Interviewer: The target is the major pollen allergen Bet v 1-C from Betula pendula.

Target sequence: GVFNYESETTSVIPAARLFKAFILEGDTLIPKVAPQAISSVENIEGNGGPGTIKKITFPEGSPFKYVKERVDEVDHANFKYSYSMIEGGALGDTLEKICNEIKIVATPDGGSILKISNKYHTKGDQEMKAEHMKAIKEKGEALLRAVESYLLAHSDAYN

Starting minibinder: MELEEKRDSDKVRYLLLKFPNDNGYTLSVVVIIEKGDTGEEEYGVASFLIKDGNEDHPESKVLDFADNIDEEEAIKRAEKALEVLKKA

Backbone model:
């Protein structure tokens, strides 16, 4: 089946700066600021545009060794990024894929709101457990907070 | 020590602390405090060592990051980062 999950998270970082650091340059920045969460990101096919396959390697001792993600859309004008987890990671033997979208919207106070949408495609008619979705969400939020912290400490970076 | 507080919403606030030493290093500690699903405060701490105000300097580095920790652990991590600065 298909299970949809939507959430919002706020940030003090302006939308353009956050999109540049967290999304466009995230493959380099995230392993640098959160090496305990992600060891490396490499393009095994493509150059970052739609159709690119990325291999994300997790540090030793992690519950998963890697995940492969496909880039589905990069919309610079609207600060929107879509990607799908297609192999490995939290997919296990119950999920066929997870399709994700992040849209970053500027707020009047100078910060931003991240609107996150996840579509969980289970194999056959299997259900999606709420605790599994929550764990995936919490991992993503930790990466956001790591990048956010870096940007707050480095006022000249990614402007 | 410089301290700046930023507030993003009723649920998220940030403390930015900067500590210089006599050898051209600055330690930046960023504390993130947010309300979790049950209303309890959860902490995140990140620490960055910056040489000569230059993030690209070979001696500039990310020292630490932890999220979803309590206040006691956040303080311990900040104190450990200050010991690193003291020896830098």
């Amino acid at each position: 089946g298909v299970f949809n999950y939507e959430s919002e998270t706020t940030s003090v970082i302006p939308a353009a700066r956050l999109f540049k650091a967290f999304i466009l340059e995230g493959d380099t920045l995230i392993p640098k600021v959160a090496p305990q969460a992600i060891s490396s990101v490499e393009n095994i096919e493509g150059n970052g545009g739609p159709g690119t396959i990325k291999k994300i390697t997790f540090p030793e001792g992690s519950p998963f060794k890697y995940v492969k993600e496909r880039v589905d859309e990069v919309d610079h004008a609207n600060f929107k990024y879509s990607y799908s987890m297609i192999e490995g990671g939290a997919l296990g033997d119950t999920l066929e894929k997870i399709c994700n979208e992040i849209k970053i919207v500027a707020t009047p106070d100078g910060g931003s709101i991240l609107k996150i949408s996840n579509k969980y495609h289970t194999k056959g008619d299997q259900e999606m457990k709420a605790e599994h979705m929550k764990a995936i969400k919490e991992k993503g939020e930790a990466l956001l907070r790591a990048v956010e912290s870096y940007l707050l400490a480095h006022s000249d970076a990614y402007n | 020590m410089e301290l700046e507080e930023k507030r993003d919403s009723d649920k998220v606030r940030y403390l930015l602390l900067k500590f210089p030493n006599d050898n051209g290093y600055t330690l930046s500690v960023v504390v993130i405090i947010e309300k979790g699903d049950t209303g309890e405060e959860e902490y995140g701490v990140a620490s960055f060592l910056i040489k000569d105000g230059n993030e690209d300097h070979p001696e500039s580095k990310v020292l630490d990051f932890a999220d979803n920790i309590d206040e006691e652990e956040a303080i311990k991590r900040a104190e450990k980062a200050l010991e690193v600065l003291k020896k830098a």

All structures and outcomes here are computed predictions, not measurements.

In the first trial, could mutating the binder's aspartate 8 to histidine and phenylalanine 65 to isoleucine cost it some grip?

Designer: No, the predicted grip stays about the same, so the starting design remains the baseline. His8 keeps the contacts with target Thr10, Ser11 and Val12, and replaces a like-charge pairing with target Asp109 by a hydrogen bond. Ile65 leaves the target helix around Ala142 for target Val33. A gain and a loss may be cancelling.

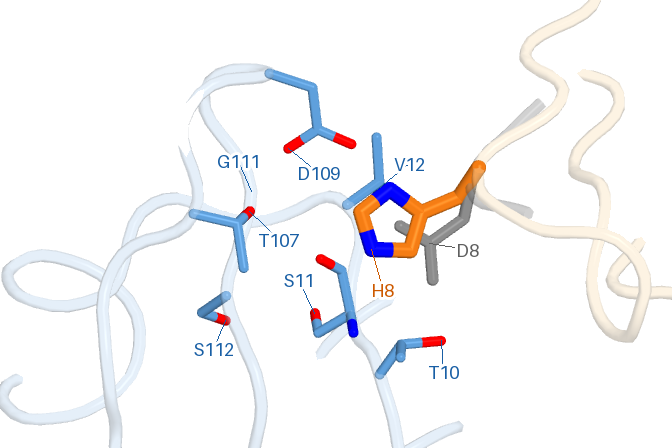
Aspartate 8 to histidine near target Thr10, Ser11, Val12 and Asp109, with the old side chain gray, the new one orange and target residues blue. The close-ups each come from a single predicted structure, whose polar contacts are dashed; the description keeps to bonds found in a majority of the models.

Interviewer: Is serine 28 to valine, with aspartate 67 to phenylalanine, harmful or helpful to the complex?

Designer: Helpful, by prediction, and both mutations enter the baseline. Val28 rests against target Ala153, which serine only grazed. Phe67 covers target Glu141 and Arg145 as well as Ala142. Added nonpolar contact could explain it, as could removing an acid near target Glu141.

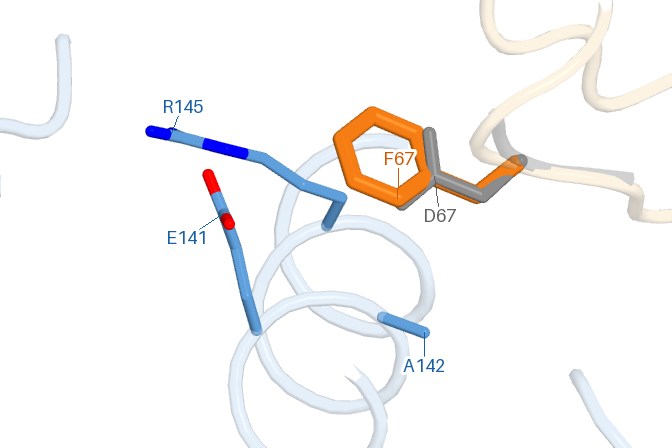
Aspartate 67 to phenylalanine beside target Glu141, Ala142 and Arg145.

Interviewer: Is isoleucine 32 to threonine predicted to improve on that baseline?

Designer: No, it is a step backward. The binder's Ile32 lies against target Arg145, whereas the smaller, more polar threonine only brushes that residue and target Ser149. The lost packing is a likely cause.

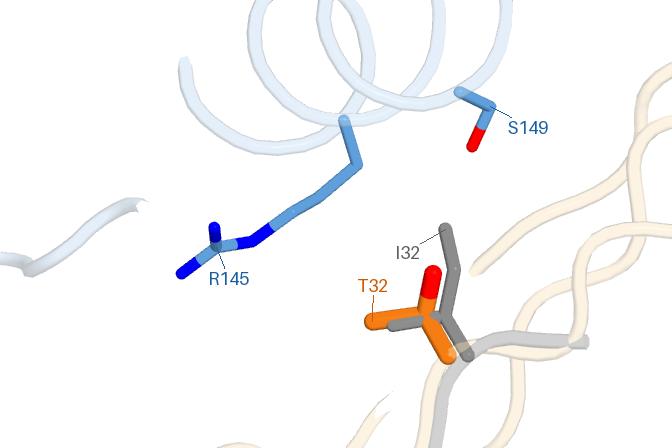
Isoleucine 32 to threonine near target Arg145 and Ser149.

Interviewer: Would changing phenylalanine 67 to asparagine make binding weaker or stronger?

Designer: Probably neither; the predictions are roughly equal, and Phe67 stays. Asparagine keeps contact with target Arg145 but loses target Glu141 and Ala142. The ring therefore seems dispensable, and the earlier gain may owe more to Val28 or to removing the aspartate.

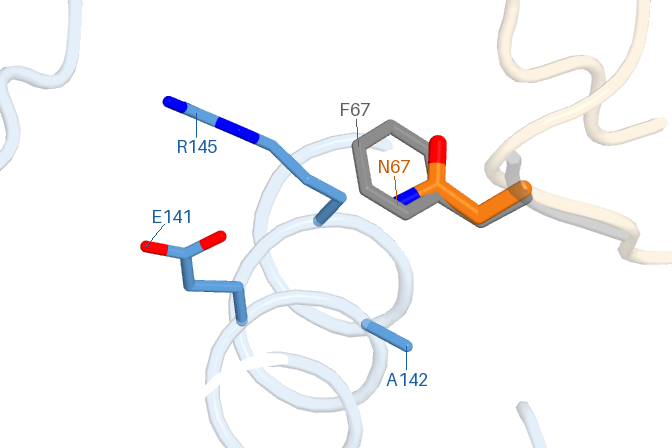
Phenylalanine 67 to asparagine beside target Glu141, Ala142 and Arg145.

Interviewer: Could phenylalanine 48 to leucine, with glutamate 55 to tyrosine, loosen the binder's hold?

Designer: Yes, the modelled hold loosens. Phe48 spans target Ser149, Tyr150, Ala153 and His154, while leucine reaches only the tyrosine and alanine. Tyr55 adds contacts in the same area, but apparently cannot make up for the missing phenylalanine.

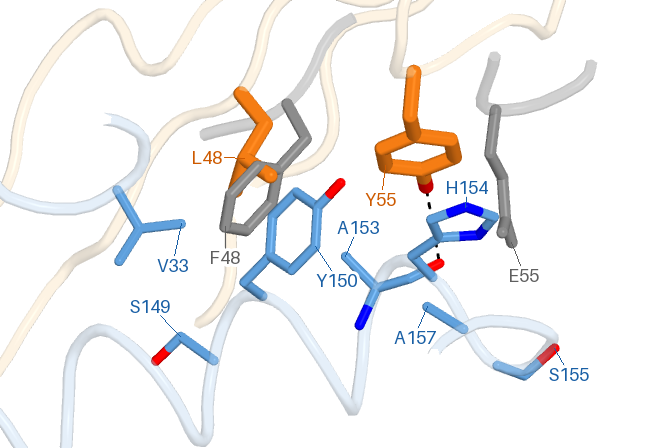
Phenylalanine 48 to leucine and glutamate 55 to tyrosine around target Ser149, Tyr150, Ala153 and His154.

Interviewer: Does leucine 16 to valine harm or help the complex?

Designer: Neither; it is predicted to be roughly neutral, and leucine stays. The shorter valine hardly reaches target Leu152, but the binder's Val30 now meets that residue, which may compensate.

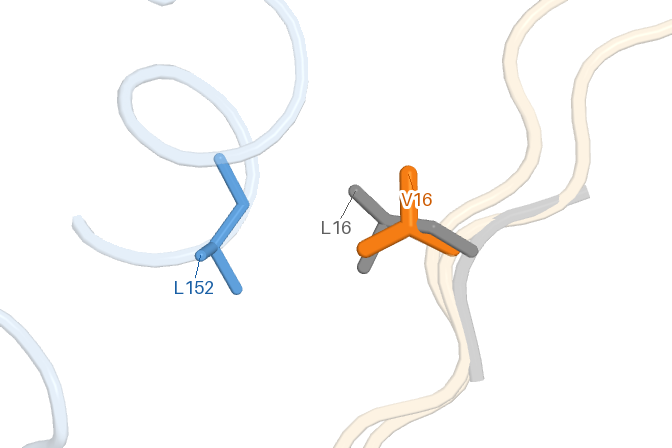
Leucine 16 to valine beside target Leu152.

Interviewer: Take aspartate 8 to alanine, isoleucine 32 to threonine and glutamate 42 to arginine together. Is that a predicted improvement?

Designer: Yes, an improvement, and all three join the baseline. Arg42 forms a salt bridge with target Glu141, where glutamate had no lasting contact. Ala8 gives up hydrogen bonds but still sits against target Thr10, Ser11 and Val12, and the binder's Ser9 gains a hydrogen bond to that threonine. Thr32 touches target Arg145 here. Since it hurt on its own, the benefit plausibly comes from one or both of the other mutations.

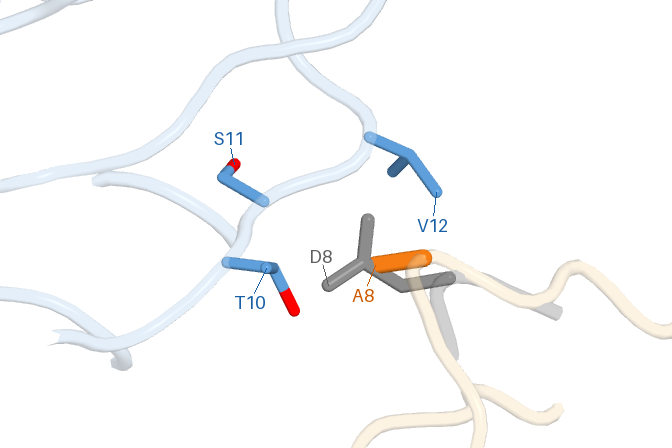
Aspartate 8 to alanine against target Thr10, Ser11 and Val12.

Interviewer: Would a variant with isoleucine 50 to asparagine, glutamate 55 to leucine and phenylalanine 65 to isoleucine bind more weakly or more strongly?

Designer: Slightly more weakly, the prediction says. Asn50 hydrogen-bonds to target His154, and Leu55 touches target Lys32, Tyr150 and His154. Ile65, however, trades target Ala34, Ala142 and Ala146 for Gln36. As in the first trial, isoleucine loses the helix, a cost that the other mutations may partly offset.

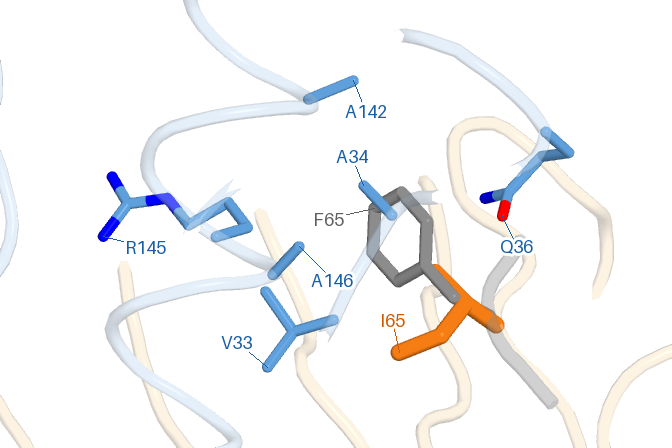
Phenylalanine 65 to isoleucine among target Ala34, Gln36, Ala142 and Ala146.

Interviewer: Could valine 62 to glutamate cost the binder some grip?

Designer: No, the computed grip stays as before, and valine is kept. Glu62 retains contact with target Val33 and adds a salt bridge to target Lys32. The cost of drawing charged groups out of water may cancel that attraction.

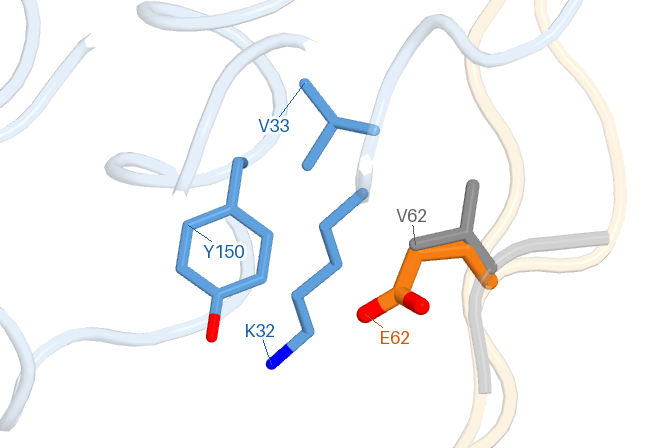
Valine 62 to glutamate near target Lys32, Val33 and Tyr150.

Interviewer: Is it harmful or helpful to combine the binder's valine 12 to serine, isoleucine 50 to histidine and phenylalanine 67 to lysine?

Designer: Very harmful, by prediction. Ser12 loses faint contacts with target Thr9, Thr10 and Arg145, His50 adds a hydrogen bond to target His154, and Lys67 meets the same residues as the ring did. Elsewhere, the binder's Ala8 loses target Thr10 and Ser11, so the first strand may shift. The contacts do not clearly explain so large a drop.

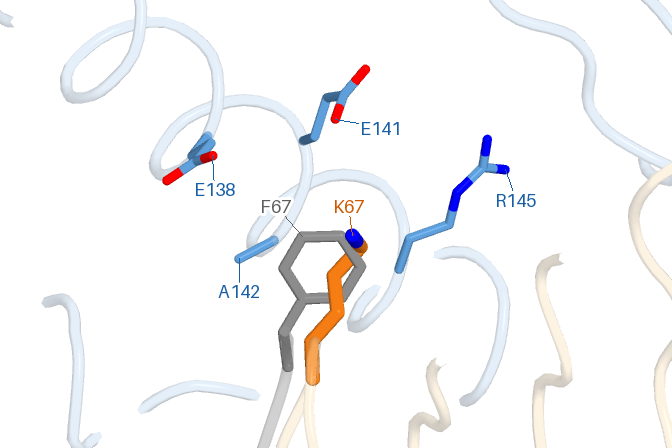
Phenylalanine 67 to lysine near target Glu138, Glu141, Ala142 and Arg145.

Interviewer: Is proline 20 to lysine, with glutamate 55 to proline, expected to improve on the baseline?

Designer: No, it comes out roughly equal, and neither is kept. Binder position 20 has no lasting target contact with either side chain. In the binder's loop, Pro55 keeps target His154 and lets go of target Ala157, apparently at little cost.

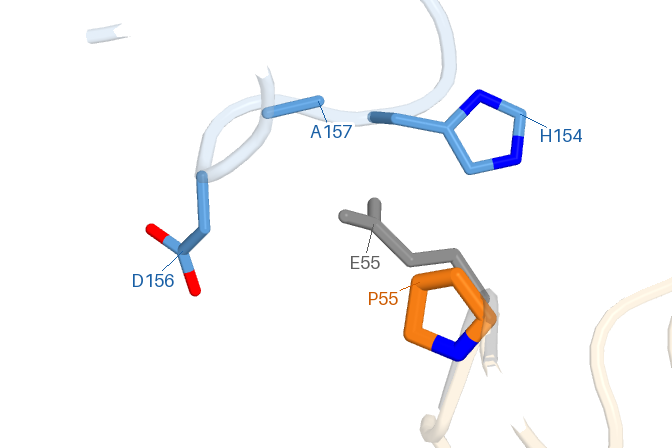
Glutamate 55 to proline near target His154, Asp156 and Ala157.

Interviewer: Would mutating the binder's valine 12 to tryptophan and phenylalanine 48 to glycine weaken or strengthen binding?

Designer: Predicted binding is far weaker. Trp12 reaches target Glu141 and Arg145, but Gly48 loses everything the ring touched: target Val33, Ser149, Tyr150, Ala153 and His154. Glycine also tends to destabilize a strand. Position 48 is the likelier cause, in line with the leucine trial there, though neither trial isolates it.

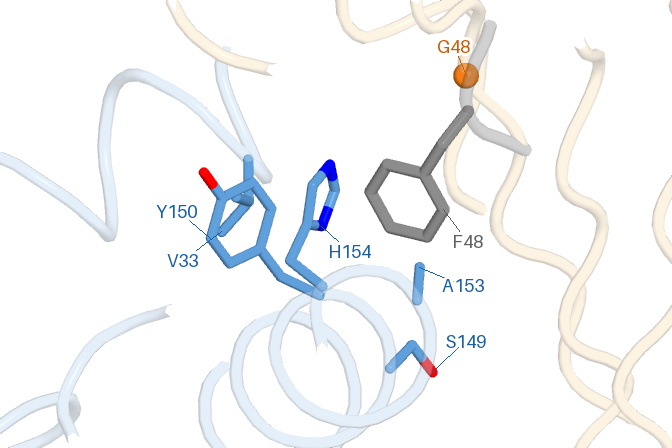
Phenylalanine 48 to glycine facing target Val33, Ser149, Tyr150, Ala153 and His154.

Interviewer: Could glutamate 34 to tryptophan loosen the grip?

Designer: No, the expected grip is about the same, and glutamate stays. Its salt bridge to target Arg145 gives way to a ring that lies against that arginine and hydrogen-bonds to target Glu141. This looks like an even exchange.

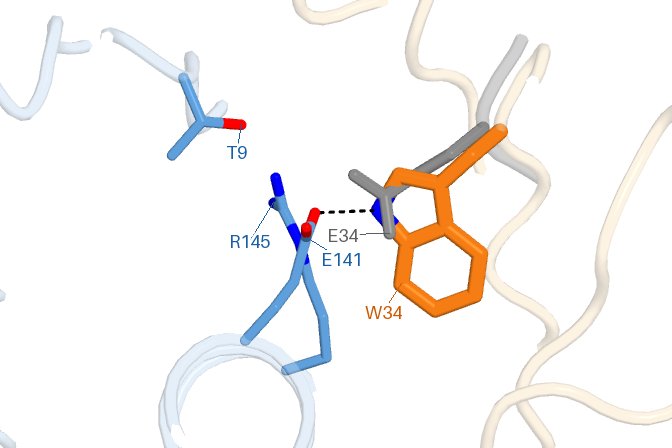
Glutamate 34 to tryptophan near target Thr9, Glu141 and Arg145.

Interviewer: Is glycine 44 to alanine harmful or helpful?

Designer: Slightly helpful in the prediction, so it joins the baseline. Glycine had no stable target contact, while the new methyl group just reaches target Arg145, which the binder's Phe65 now meets too. Alanine may fill a small gap or steady the fourth strand.

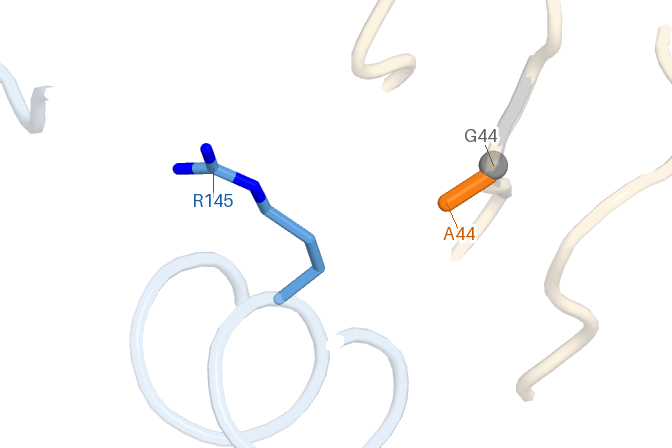
Glycine 44 to alanine beside target Arg145.

Interviewer: Is glutamate 55 to tyrosine, on its own, a predicted improvement?

Designer: No, it is roughly equal and is not carried forward. Tyr55 keeps target His154 and Ala157 and adds target Asp156. Its neutrality here suggests that leucine at binder position 48 caused the loss when the two were paired, although the baseline has since changed.

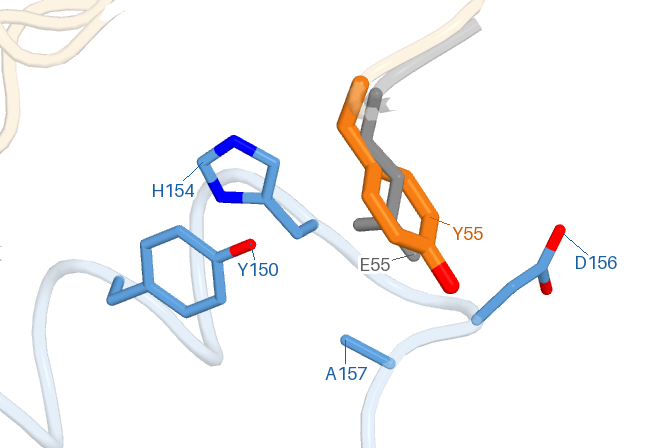
Glutamate 55 to tyrosine near target Tyr150, His154, Asp156 and Ala157.

Interviewer: Would arginine 42 to tyrosine, with glutamate 55 to valine, give weaker or stronger binding?

Designer: Probably neither, as modelled, so the baseline stands. Tyr42 loses the salt bridge and only skims target Glu141, while Val55 exchanges target Ala157 for Tyr150. Either the bridge contributes modestly or new packing makes up for it.

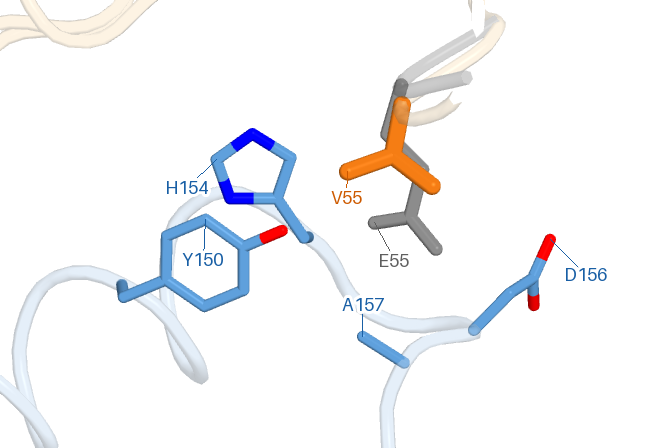
Glutamate 55 to valine near target Tyr150, His154 and Ala157.

Interviewer: Could isoleucine 50 to glutamate and phenylalanine 65 to tyrosine cost the binder some of its hold?

Designer: No, the predicted hold stays as before, and neither is adopted. Tyr65 preserves the ring's contacts and hydrogen-bonds to the backbone of target Ala142 and Ala146. Glu50 hydrogen-bonds to target His154, but the binder's Arg42 loses its bridge to target Glu141. The new bonds may merely replace bonds to water.

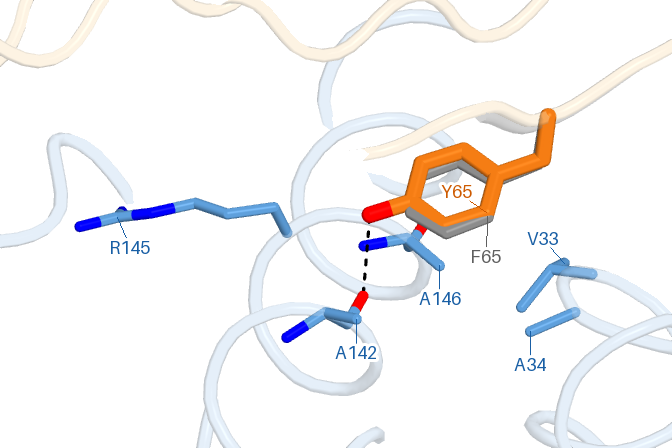
Phenylalanine 65 to tyrosine among target Ala34, Ala142, Arg145 and Ala146.

Interviewer: Does alanine 8 to isoleucine, with threonine 32 to asparagine, harm or help the complex?

Designer: It is predicted to harm it. Ile8 touches the same target residues as alanine, and Asn32, like threonine, makes only glancing contacts around target Arg145. The binder's Ser9, though, loses its hydrogen bond and packing with target Thr10. The bulkier isoleucine may displace its neighbour, but asparagine could share the blame.

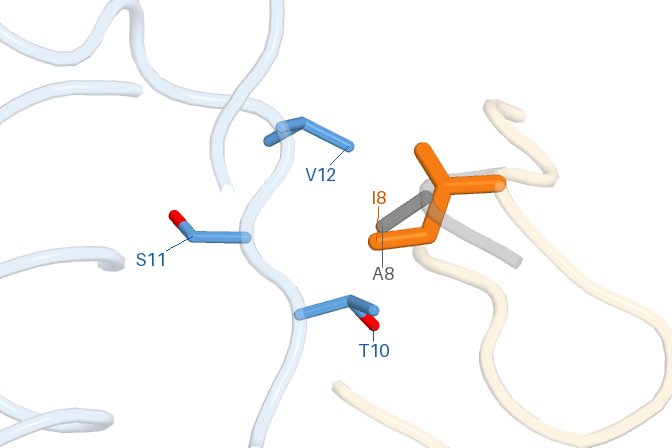
Alanine 8 to isoleucine against target Thr10, Ser11 and Val12.

Interviewer: Is the combination of tyrosine 14 to lysine, glutamate 55 to threonine and phenylalanine 67 to methionine predicted to beat the baseline?

Designer: No, it is a step backward. Tyr14 nestles among target Val12, Glu148 and Leu152, hydrogen-bonding to the valine's backbone and to the glutamate. Lysine offers only a salt bridge to that glutamate, and the binder's Ala8 loses its contacts too. Thr55 keeps target His154, and Met67 keeps target Ala142 and Arg145. Since both positions tolerate other changes, losing the tyrosine is the likeliest cause.

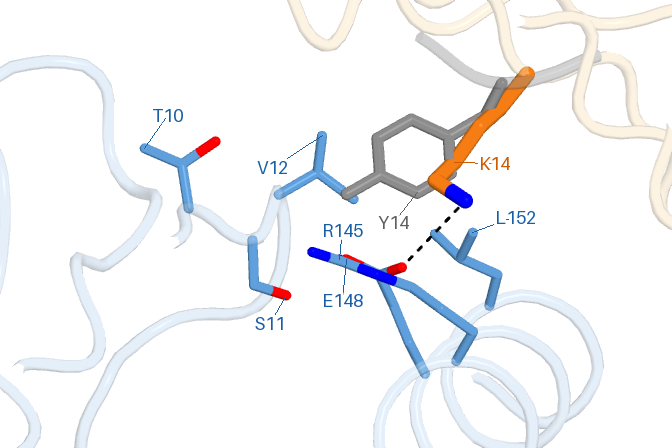
Tyrosine 14 to lysine near target Val12, Glu148 and Leu152.

Interviewer: Which design is best overall?

Designer: The baseline that carries aspartate 8 to alanine, serine 28 to valine, isoleucine 32 to threonine, glutamate 42 to arginine, glycine 44 to alanine and aspartate 67 to phenylalanine. It is predicted to be far better than the start, with a confidently modelled interface.

Its sequence is: MELEEKRASDKVRYLLLKFPNDNGYTLVVVVTIEKGDTGEERYAVASFLIKDGNEDHPESKVLDFAFNIDEEEAIKRAEKALEVLKKA

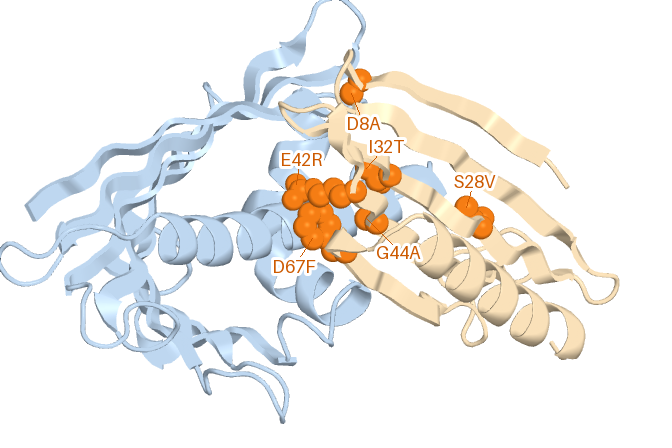
The whole final complex, with the target pale blue, the binder pale orange and side chains that differ from the start as orange spheres.

Interviewer: What does this target want from a binder?

Designer: The predictions favor a sheet that covers the target helix from Glu138 to Ala153 with aromatic and other nonpolar side chains. The apparent anchors are the binder's Phe48, spread over the patch around target Tyr150, and Tyr14, which combines packing with hydrogen bonds. An aromatic residue at binder position 65 maintains contact with the helix, while the binder's Leu16, Val28 and Val30 cover target Leu152 and Ala153.

At the edges, they favor alanine at binder position 44 and, on evidence from combined mutations, alanine at 8 and no acid at 42 or 67, both near target Glu141. Binder position 55 accepts varied side chains, and extra salt bridges or hydrogen bonds do not reliably help.

The predictions argue against shrinking the binder's Phe48, replacing its Tyr14 with lysine, or pulling its first strand away from target Thr10 through Val12. Polar residues at binder position 32 also deserve caution: the best design carries threonine, yet that mutation alone is predicted to weaken binding.